Scientist: The target is an acyltransferase from Solimonas.

Target sequence: MVDARDPDAGRTGLTPPATALYGHAEYTQTALKLITRTHLRLCLFSPELDRRVWGHPGLVELLRAFALRSAHAEIRILVHRPQRIAQASHRLVELARRLPSRIRIREVSEERRSFLEEYVIGDELAVLRKRRHDDAEAQWYDHAPMEARRLRRRFDALWDESLPARELAELRI

Starting nanobody, numbered sequentially along the chain: QVQLQESGGGLVQAGGSLRLSCAASGNLASLPYLGWYRQAPGKEREFVAAILNDGSAMYADSVKGRFTISRDNAKNTVYLQMNSLKPEDTAVYYCASILDGYWGQGTQVTVSS

In silico complex, binder last:
């Protein structure tokens, strides 16, 4: 039955099937695809900001190109423990220090560290996610505006209550 | 292991065109991300264009509408068609498969006024 409260409700409301991904290589390649297709805002919830993916030199270079493509392009990142991330060099963190108005990193409150998933949202259209950030399996939603909007509202709520990750904002010595 | 070799650089008048080629020593179709970067003297290397194996392409705003990236799997080659060239396009142009860590040696493009 179609919901009459919304013109778009003529669809069944079903999210399109996700593409299952397995392993680092498929995940990283799909992250690259998501970044390539994002035009305005990329939102990343990544508890540990896994260096093998988000510190990968090629992916960081594409994030740099995205962030510089227009004055409205931005990247928002939520992490659990900036202190742990700061213990070693991290290419995305270094990039964020150089582009602080375009790439912003915030720390979730301690209570929110129970949120163990990882997800990336491109322009409220595409979603790449792991049920747990350390899982080998991930789900790719190439075009899922309902799922992307739902997850974006969750991201924004967490973002608004989170504080700047001060340990990651300092210049490298 | 893949080696990338750029060609087609040279000197051209402003408003002119050049076509850069990037030949791969391995199977080009196995490289999911292929791109062109450029570096002018005294500046950082900057992104120009990328093409994925699914045909998706991305361009820097400074070249959008003037440059076209393409691939020819039969020739194992990626191309960058550069039209309406400007003096600020002067740089060394690099072909790269960045996820796999492969970079070419670069080809010089010089655009005179």
């Amino acid at each position: 039955m179609v919901d009459a409260r919304d013109p778009d409700a003529g669809r069944t409301g079903l999210t399109p099937p996700a593409t299952a991904l397995y392993g680092h290589a498929e995940y990283t390649q799909t992250a690259l695809k998501l970044i390539t297709r994002t035009h305005l805002r990329l939102c990343l919830f990544s508890p540990e900001l896994d260096r093998r993916v988000w510190g990968h030199p090629g992916l960081v270079e594409l994030l740099r190109a995205f962030a510089l493509r227009s004055a409205h392009a931005e990247i928002r990142i939520l992490v659990h423990r900036p202190q742990r991330i700061a213990q070693a060099s991290h290419r995305l963190v270094e990039l964020a220090r150089r582009l602080p108005s375009r790439i912003r990193i915030r720390e979730v409150s301690e209570e929110r560290r129970s949120f163990l998933e990882e997800y990336v949202i491109g322009d409220e259209l595409a979603v790449l996610r792991k049920r747990r950030h350390d899982d080998a399996e991930a789900q790719w939603y190439d075009h899922a505006p309902m799922e992307a909007r739902r997850l974006r509202r969750r991201f924004d709520a967490l973002w608004d209550e989170s504080l700047p990750a001060r340990e990651l904002a300092e210049l490298r010595i | 292991q893949v080696q990338l070799q750029e060609s087609g650089g040279g000197l051209v008048q402003a408003g002119g065109s050049l076509r850069l080629s990037c030949a791969a020593s391995g199977n080009l179709a196995s490289l999911p991300y292929l791109g062109w970067y450029r570096q002018a003297p005294g500046k950082e290397r900057e992104f120009v264009a990328a093409i994925l194996n699914d045909g998706s392409a991305m361009y820097a705003d400074s070249v959008k509408g003037r440059f076209t990236i393409s691939r020819d799997n039969a020739k194992n080659t990626v191309y960058l068609q550069m039209n309406s060239l400007k003096p600020e396009d002067t740089a060394v142009y690099y072909c790269a498969s960045i996820l796999d860590g492969y970079w070419g040696q670069g080809t010089q493009v010089t655009v005179s006024s």

Colleague: Every structure and binding outcome here is computed, and nothing is measured.

Scientist: What happens with valine in place of both Tyr33 in the nanobody's CDR1 and Leu52 in its CDR2?

Colleague: The pair is favored by the calculation and becomes the current lead. The starting design has no reliable placement, whereas now Val33 rests against target Leu32, and Val52 against target Lys33 and Thr36. Compact hydrophobic side chains may let the loops approach this helix, though neither mutation can be credited alone.

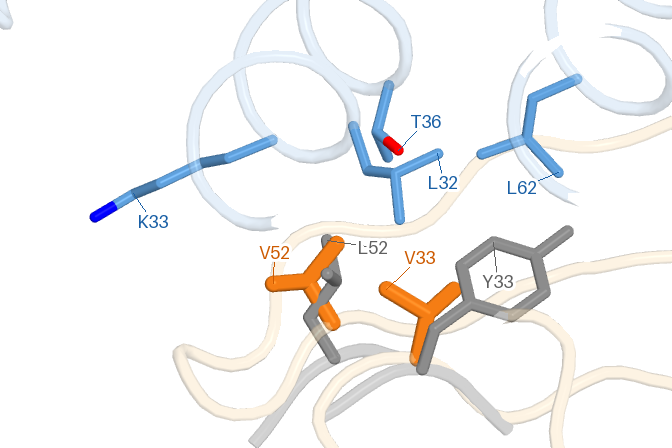
Valines at binder positions 33 and 52 near target Leu32, Lys33, Thr36 and Leu62, with old side chains gray, new ones orange and target residues blue. Each close-up shows one of several predicted models, with close polar atoms joined by dashes; a bond that most other predictions lack is treated as absent in the text.

Scientist: And glycine in place of Ser56, in CDR2?

Colleague: Predicted binding is essentially unchanged, so the serine stays. It only grazes target Thr36 and Arg37, and glycine still brushes Thr36. Val52 loses its contacts with target Lys33 and Thr36, at no evident cost.

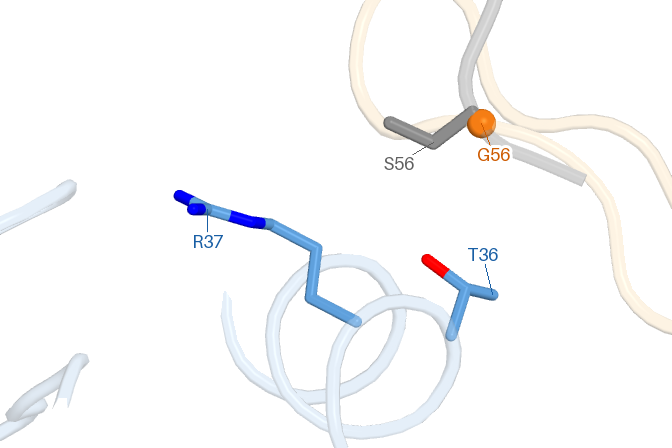
Glycine in place of binder Ser56, with target Thr36 and Arg37.

Scientist: In CDR3, what about glutamine in place of Ile98 and isoleucine in place of Leu99?

Colleague: That is a large predicted loss. In the current lead, Ile98 meets target Gly58 and Leu62, while Leu99 lies against target Thr28, Gln29, Leu32 and His56, with a backbone hydrogen bond to His56. The new design cannot be placed reliably. Added polarity at 98 or altered branching at 99 could be responsible.

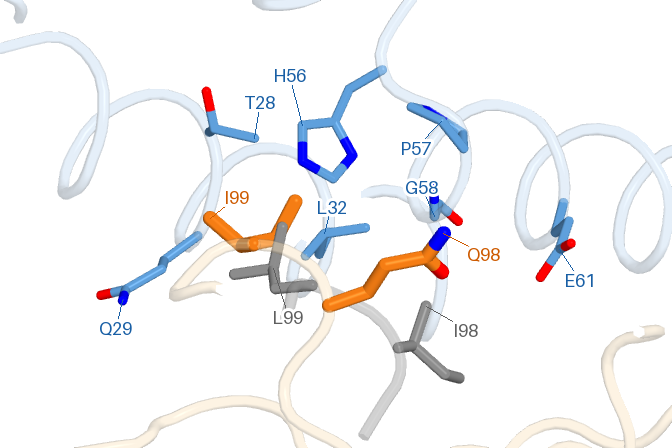
Binder Gln98 and Ile99, with target residues including Gln29, Leu32, His56 and Gly58.

Scientist: How does isoleucine in place of Val52 do, with tyrosine in place of Met58 in CDR2?

Colleague: The calculation strongly disfavors it. Val52 fits against target Lys33 and Thr36, and Met58 nestles among target Ile35, Thr36, Leu62, Ala65, Phe66 and Arg69. With both enlarged, no convincing complex emerges. A rigid ring may not fit where flexible methionine does, but the isoleucine could also contribute.

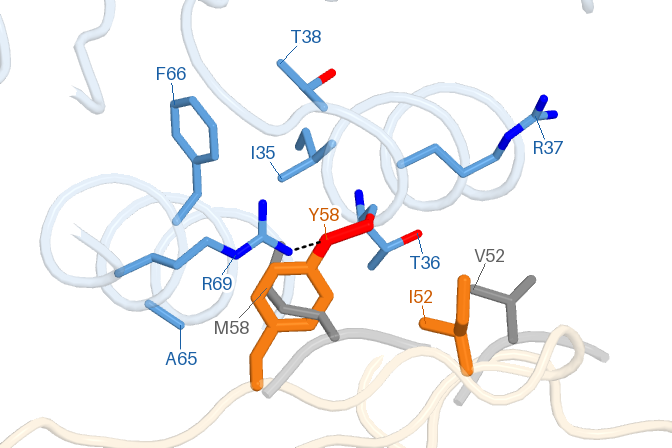
Binder Ile52 and Tyr58, with target residues including Ile35, Thr36, Phe66 and Arg69.

Scientist: Suppose we put alanine in place of Met58 and proline in place of Ile98?

Colleague: This is predicted to weaken binding, and the pose becomes uncertain. Alanine is too short to fill methionine's largely hydrophobic pocket, and proline constrains the backbone where Ile98 meets target Gly58 and Leu62. Either could account for the result.

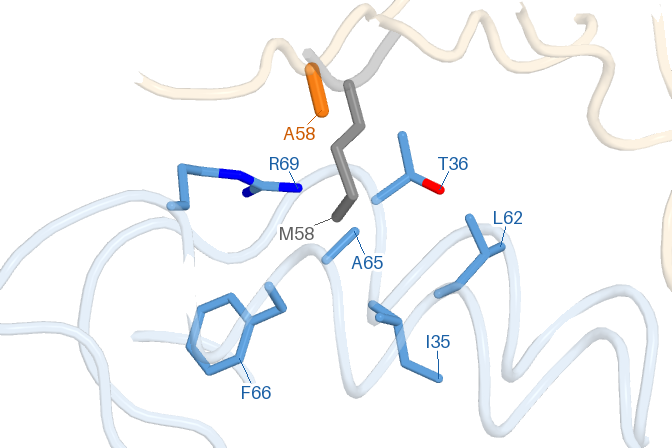
Alanine in place of binder Met58, with target Ile35, Thr36, Leu62, Ala65, Phe66 and Arg69.

Scientist: What does glutamine in place of Val52 do by itself?

Colleague: It is predicted to weaken binding sharply. Valine's contacts with target Lys33 and Thr36 give way to an unsettled pose. I infer that this spot suits a short nonpolar side chain better than a longer amide that needs hydrogen-bond partners.

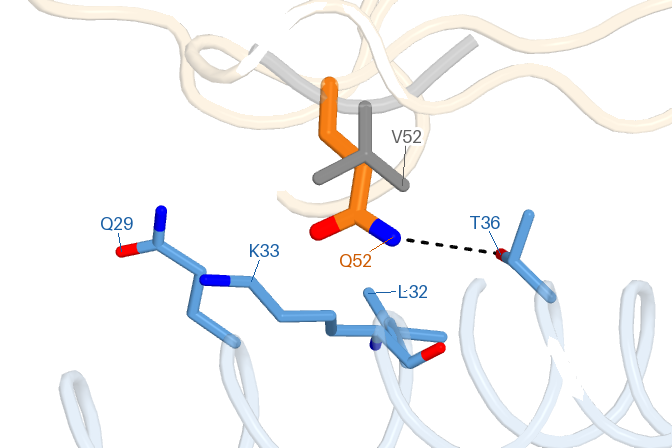
Glutamine in place of binder Val52, with target Gln29, Leu32, Lys33 and Thr36.

Scientist: And tryptophan in place of Tyr59, in CDR2?

Colleague: The calculation shows no real difference, and the current lead stands. Tyrosine makes only glancing contact with target Arg69, and tryptophan has no consistent partner, so this side chain seems peripheral.

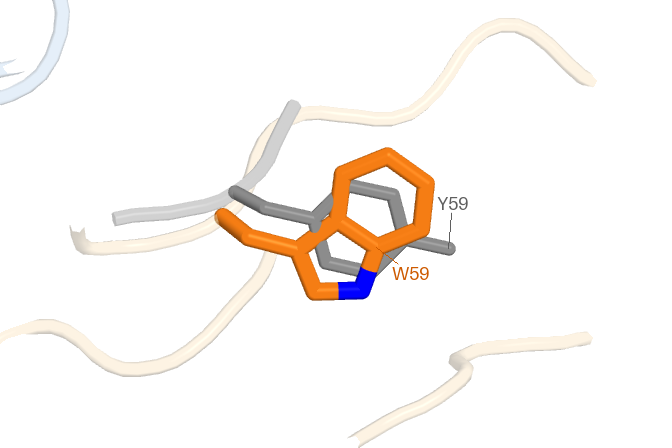
Tryptophan in place of binder Tyr59, with no target residue close enough to draw.

Scientist: What about histidine in place of Ala57 in CDR2, together with tyrosine in place of Met58?

Colleague: A large predicted loss follows, with no dependable pose. Ala57 only skims target Thr36, while Met58 fills its pocket. Both designs containing Tyr58 fare badly, which casts suspicion on the ring, although it never appears without another mutation.

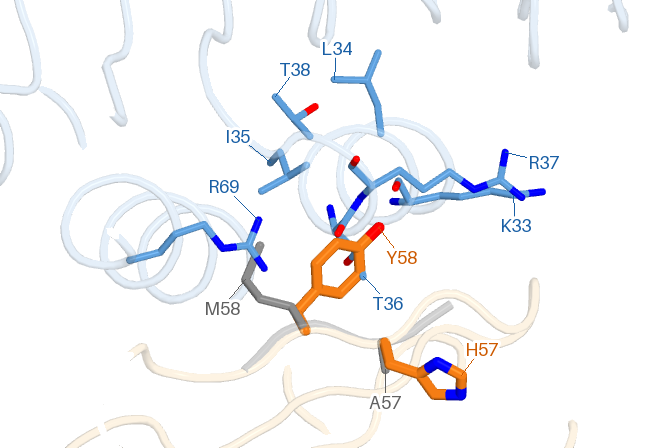
Binder His57 and Tyr58 laid onto the earlier design's pose, with target residues including Ile35, Thr36, Arg37 and Arg69.

Scientist: How about glutamate in place of Met58?

Colleague: It is heavily disfavored by the calculation, and the nanobody has no clear placement. Target Arg69 might seem a good partner for an acid, but methionine also touches target Ile35, Leu62 and Phe66. Burying a charge among those probably costs more than any pairing returns.

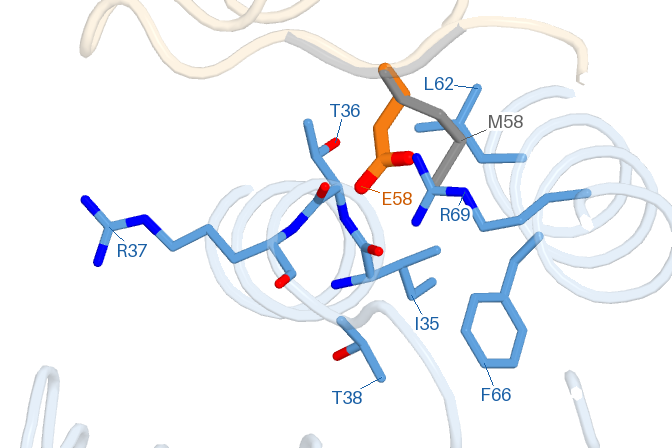
Glutamate in place of binder Met58, laid onto the earlier design's pose, with target residues including Ile35, Leu62, Phe66 and Arg69.

Scientist: What comes of isoleucine in place of Ser56?

Colleague: A predicted loss, with the pose left in doubt. Serine's light contacts with target Thr36 and Arg37 do little to explain it. Since glycine is tolerated, the loop may need a small residue here.

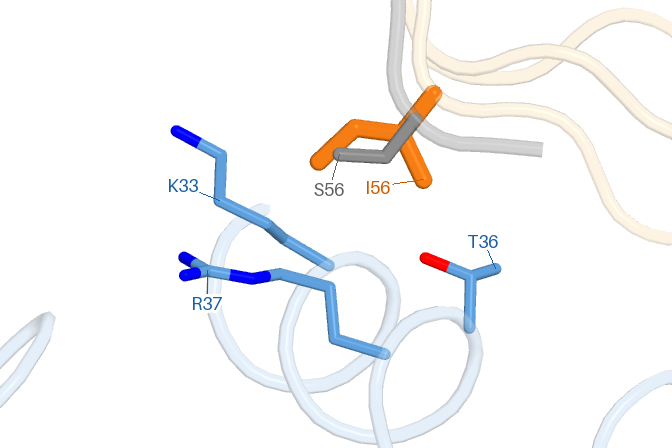
Isoleucine in place of binder Ser56, with target Lys33, Thr36 and Arg37.

Scientist: And serine in place of Asp54, also in CDR2?

Colleague: Binding is predicted to weaken greatly. Aspartate forms a salt bridge with target Arg37, which neutral serine cannot reproduce, and the design has no trustworthy pose. The negative charge likely helps hold CDR2 against this basic stretch of helix.

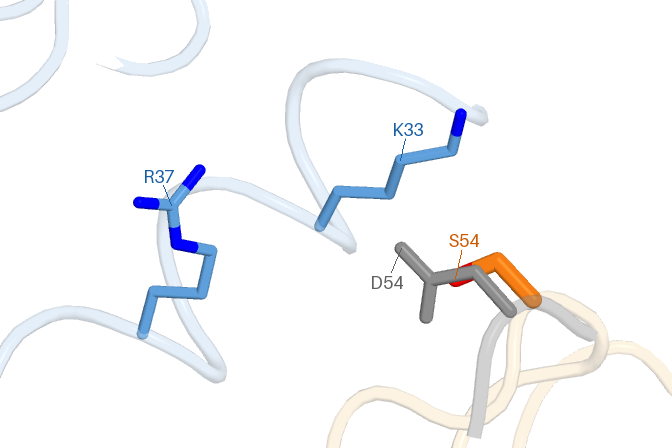
Serine in place of binder Asp54, with target Lys33 and Arg37.

Scientist: What if we put glycine in place of Met58?

Colleague: The calculation disfavors it and gives no firm placement. Glycine leaves nothing to reach toward target Leu62, Ala65 and Phe66. The loss is smaller than with glutamate, suggesting that an empty pocket costs less than a charge inside it.

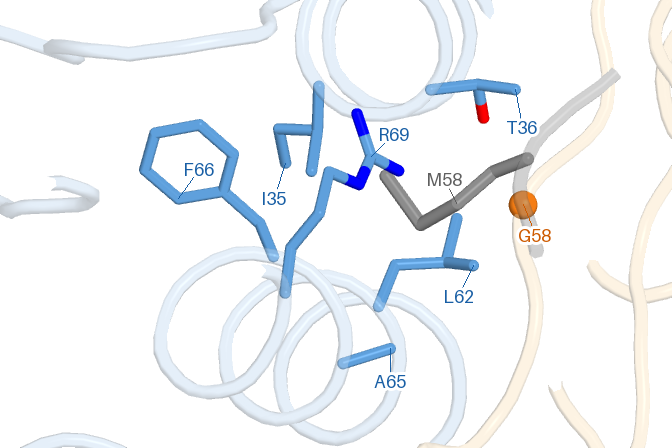
Glycine in place of binder Met58, with target Ile35, Thr36, Leu62, Ala65, Phe66 and Arg69.

Scientist: In CDR1, what does tyrosine in place of Pro32 do?

Colleague: It gives a large predicted gain, and this design becomes the current lead. Both residues touch target Gln29, so that contact alone explains little. Elsewhere, the nanobody's framework Tyr37 gains a hydrogen bond to target Glu61, although Leu99 leaves target Gln29 and binder Lys64 comes near the like-charged target Arg69. A broader ring or a freer backbone may reseat the nanobody.

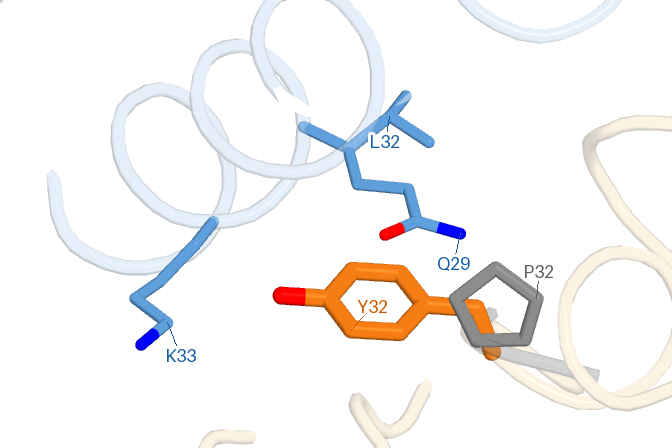
Tyrosine in place of binder Pro32, with target Gln29, Leu32 and Lys33.

Scientist: Then what about arginine in place of that Tyr32?

Colleague: That brings a steep predicted loss. Tyrosine's contact with target Gln29 gives way to an unreliable pose. Arginine would put a positive charge near target Lys33, so repulsion is a plausible cause, along with losing the ring.

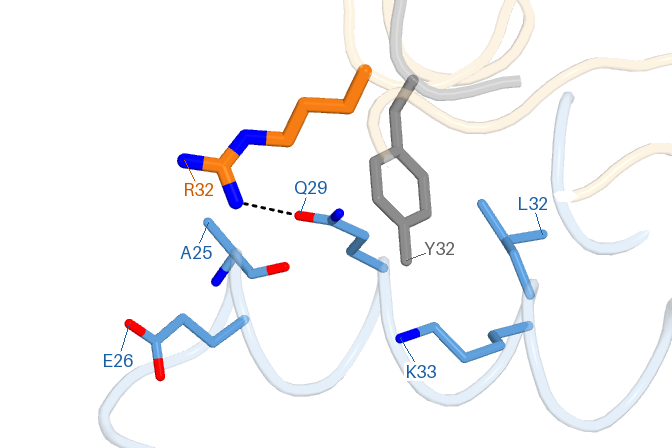
Arginine in place of binder Tyr32, with target Ala25, Glu26, Gln29, Leu32 and Lys33.

Scientist: And glutamine in place of Tyr32?

Colleague: It is disfavored by the calculation, though less than arginine. Glutamine still touches target Gln29, and Leu99 picks up target Thr28 and Gln29. However, binder Asp54 loses its salt bridge, which in the current lead is with target Lys33. Tyrosine's advantage therefore seems to go beyond simply removing proline.

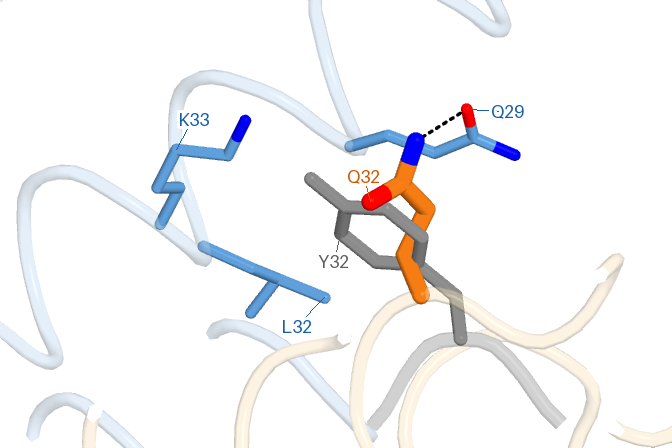
Glutamine in place of binder Tyr32, with target Gln29, Leu32 and Lys33.

Scientist: How does histidine in place of Asp54 fare, with valine in place of Leu99?

Colleague: Together they are predicted to weaken binding. Histidine only brushes target Lys33 where aspartate makes a salt bridge, and the shorter valine keeps target His56 but no longer reaches target Leu32. Each gives something up, and their shares cannot be separated.

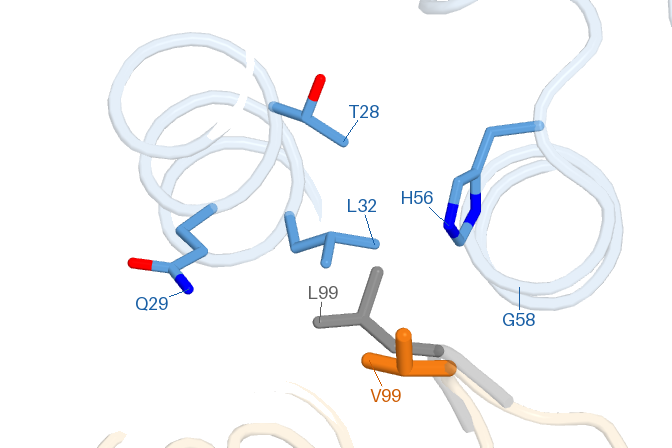
Valine in place of binder Leu99, with target Thr28, Gln29, Leu32, His56 and Gly58.

Scientist: What happens with tyrosine in place of Ile98?

Colleague: This is predicted to strengthen binding markedly, making it the current lead. By now isoleucine touches only target Gly58, whereas tyrosine spans target Leu32, Gly58 and Leu62. Glycine's lack of a side chain probably leaves room for the ring to bridge the two helices. Leu99 also trades its side-chain contact with target His56 for one with Gln29, and binder Lys64 is no longer close to target Arg69.

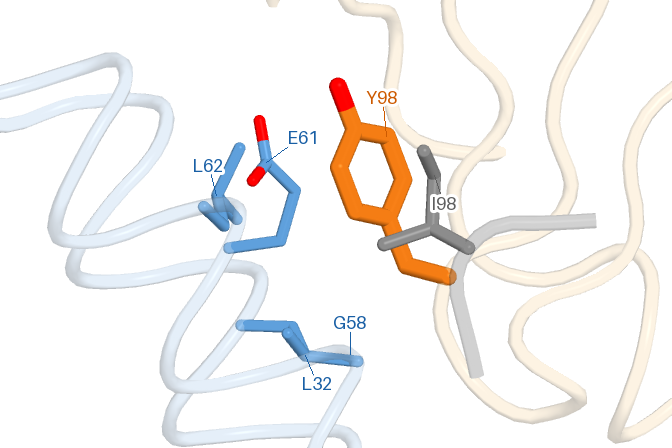
Tyrosine in place of binder Ile98, with target Leu32, Gly58, Glu61 and Leu62.

Scientist: Which design comes out best overall?

Colleague: That one, carrying Tyr32, Val33, Val52 and Tyr98. It has a confidently modelled interface and a large predicted gain over the start.

Its sequence is: QVQLQESGGGLVQAGGSLRLSCAASGNLASLYVLGWYRQAPGKEREFVAAIVNDGSAMYADSVKGRFTISRDNAKNTVYLQMNSLKPEDTAVYYCASYLDGYWGQGTQVTVSS

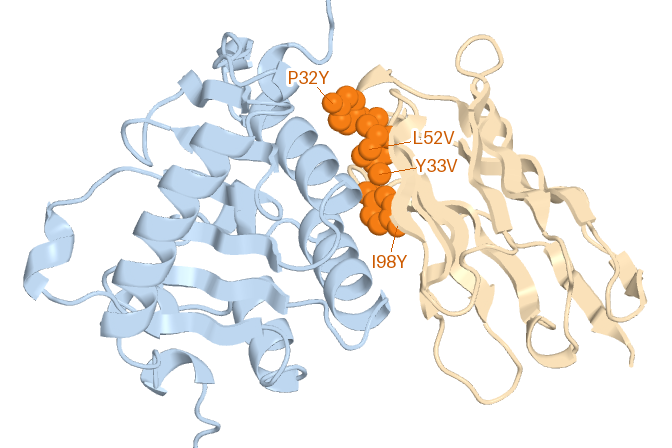
The whole final complex, with the target pale blue, the binder pale orange and side chains that differ from the start as orange spheres.

Scientist: So what does this target want from a binder?

Colleague: The predictions favor hydrophobic coverage of its helical face, with a well-placed negative charge. Binder position 58 does best with flexible methionine, against target Thr36, Leu62, Ala65, Phe66 and Arg69. Tyrosine suits position 98, across target Leu32, Gly58 and Leu62, and position 32, against target Gln29 and Lys33. The valines at 33 and 52 are favored as a pair, and aspartate at 54 supplies the salt bridge to target Lys33.

Binder Leu99 covers target Gln29 and Leu32 and keeps its backbone hydrogen bond to target His56. The framework contributes too: Tyr37 hydrogen-bonds to target Glu61, Phe47 meets target Ala65, and Asp61 lies against target Arg69 and Ser70, bonding backbone to backbone with the arginine.

The predictions argue against arginine or glutamine at binder position 32, glutamine at 52, losing the acid at 54, a bulky branched residue at 56, and charging or emptying position 58. A ring at 58 is also suspect, though it appears only alongside other mutations.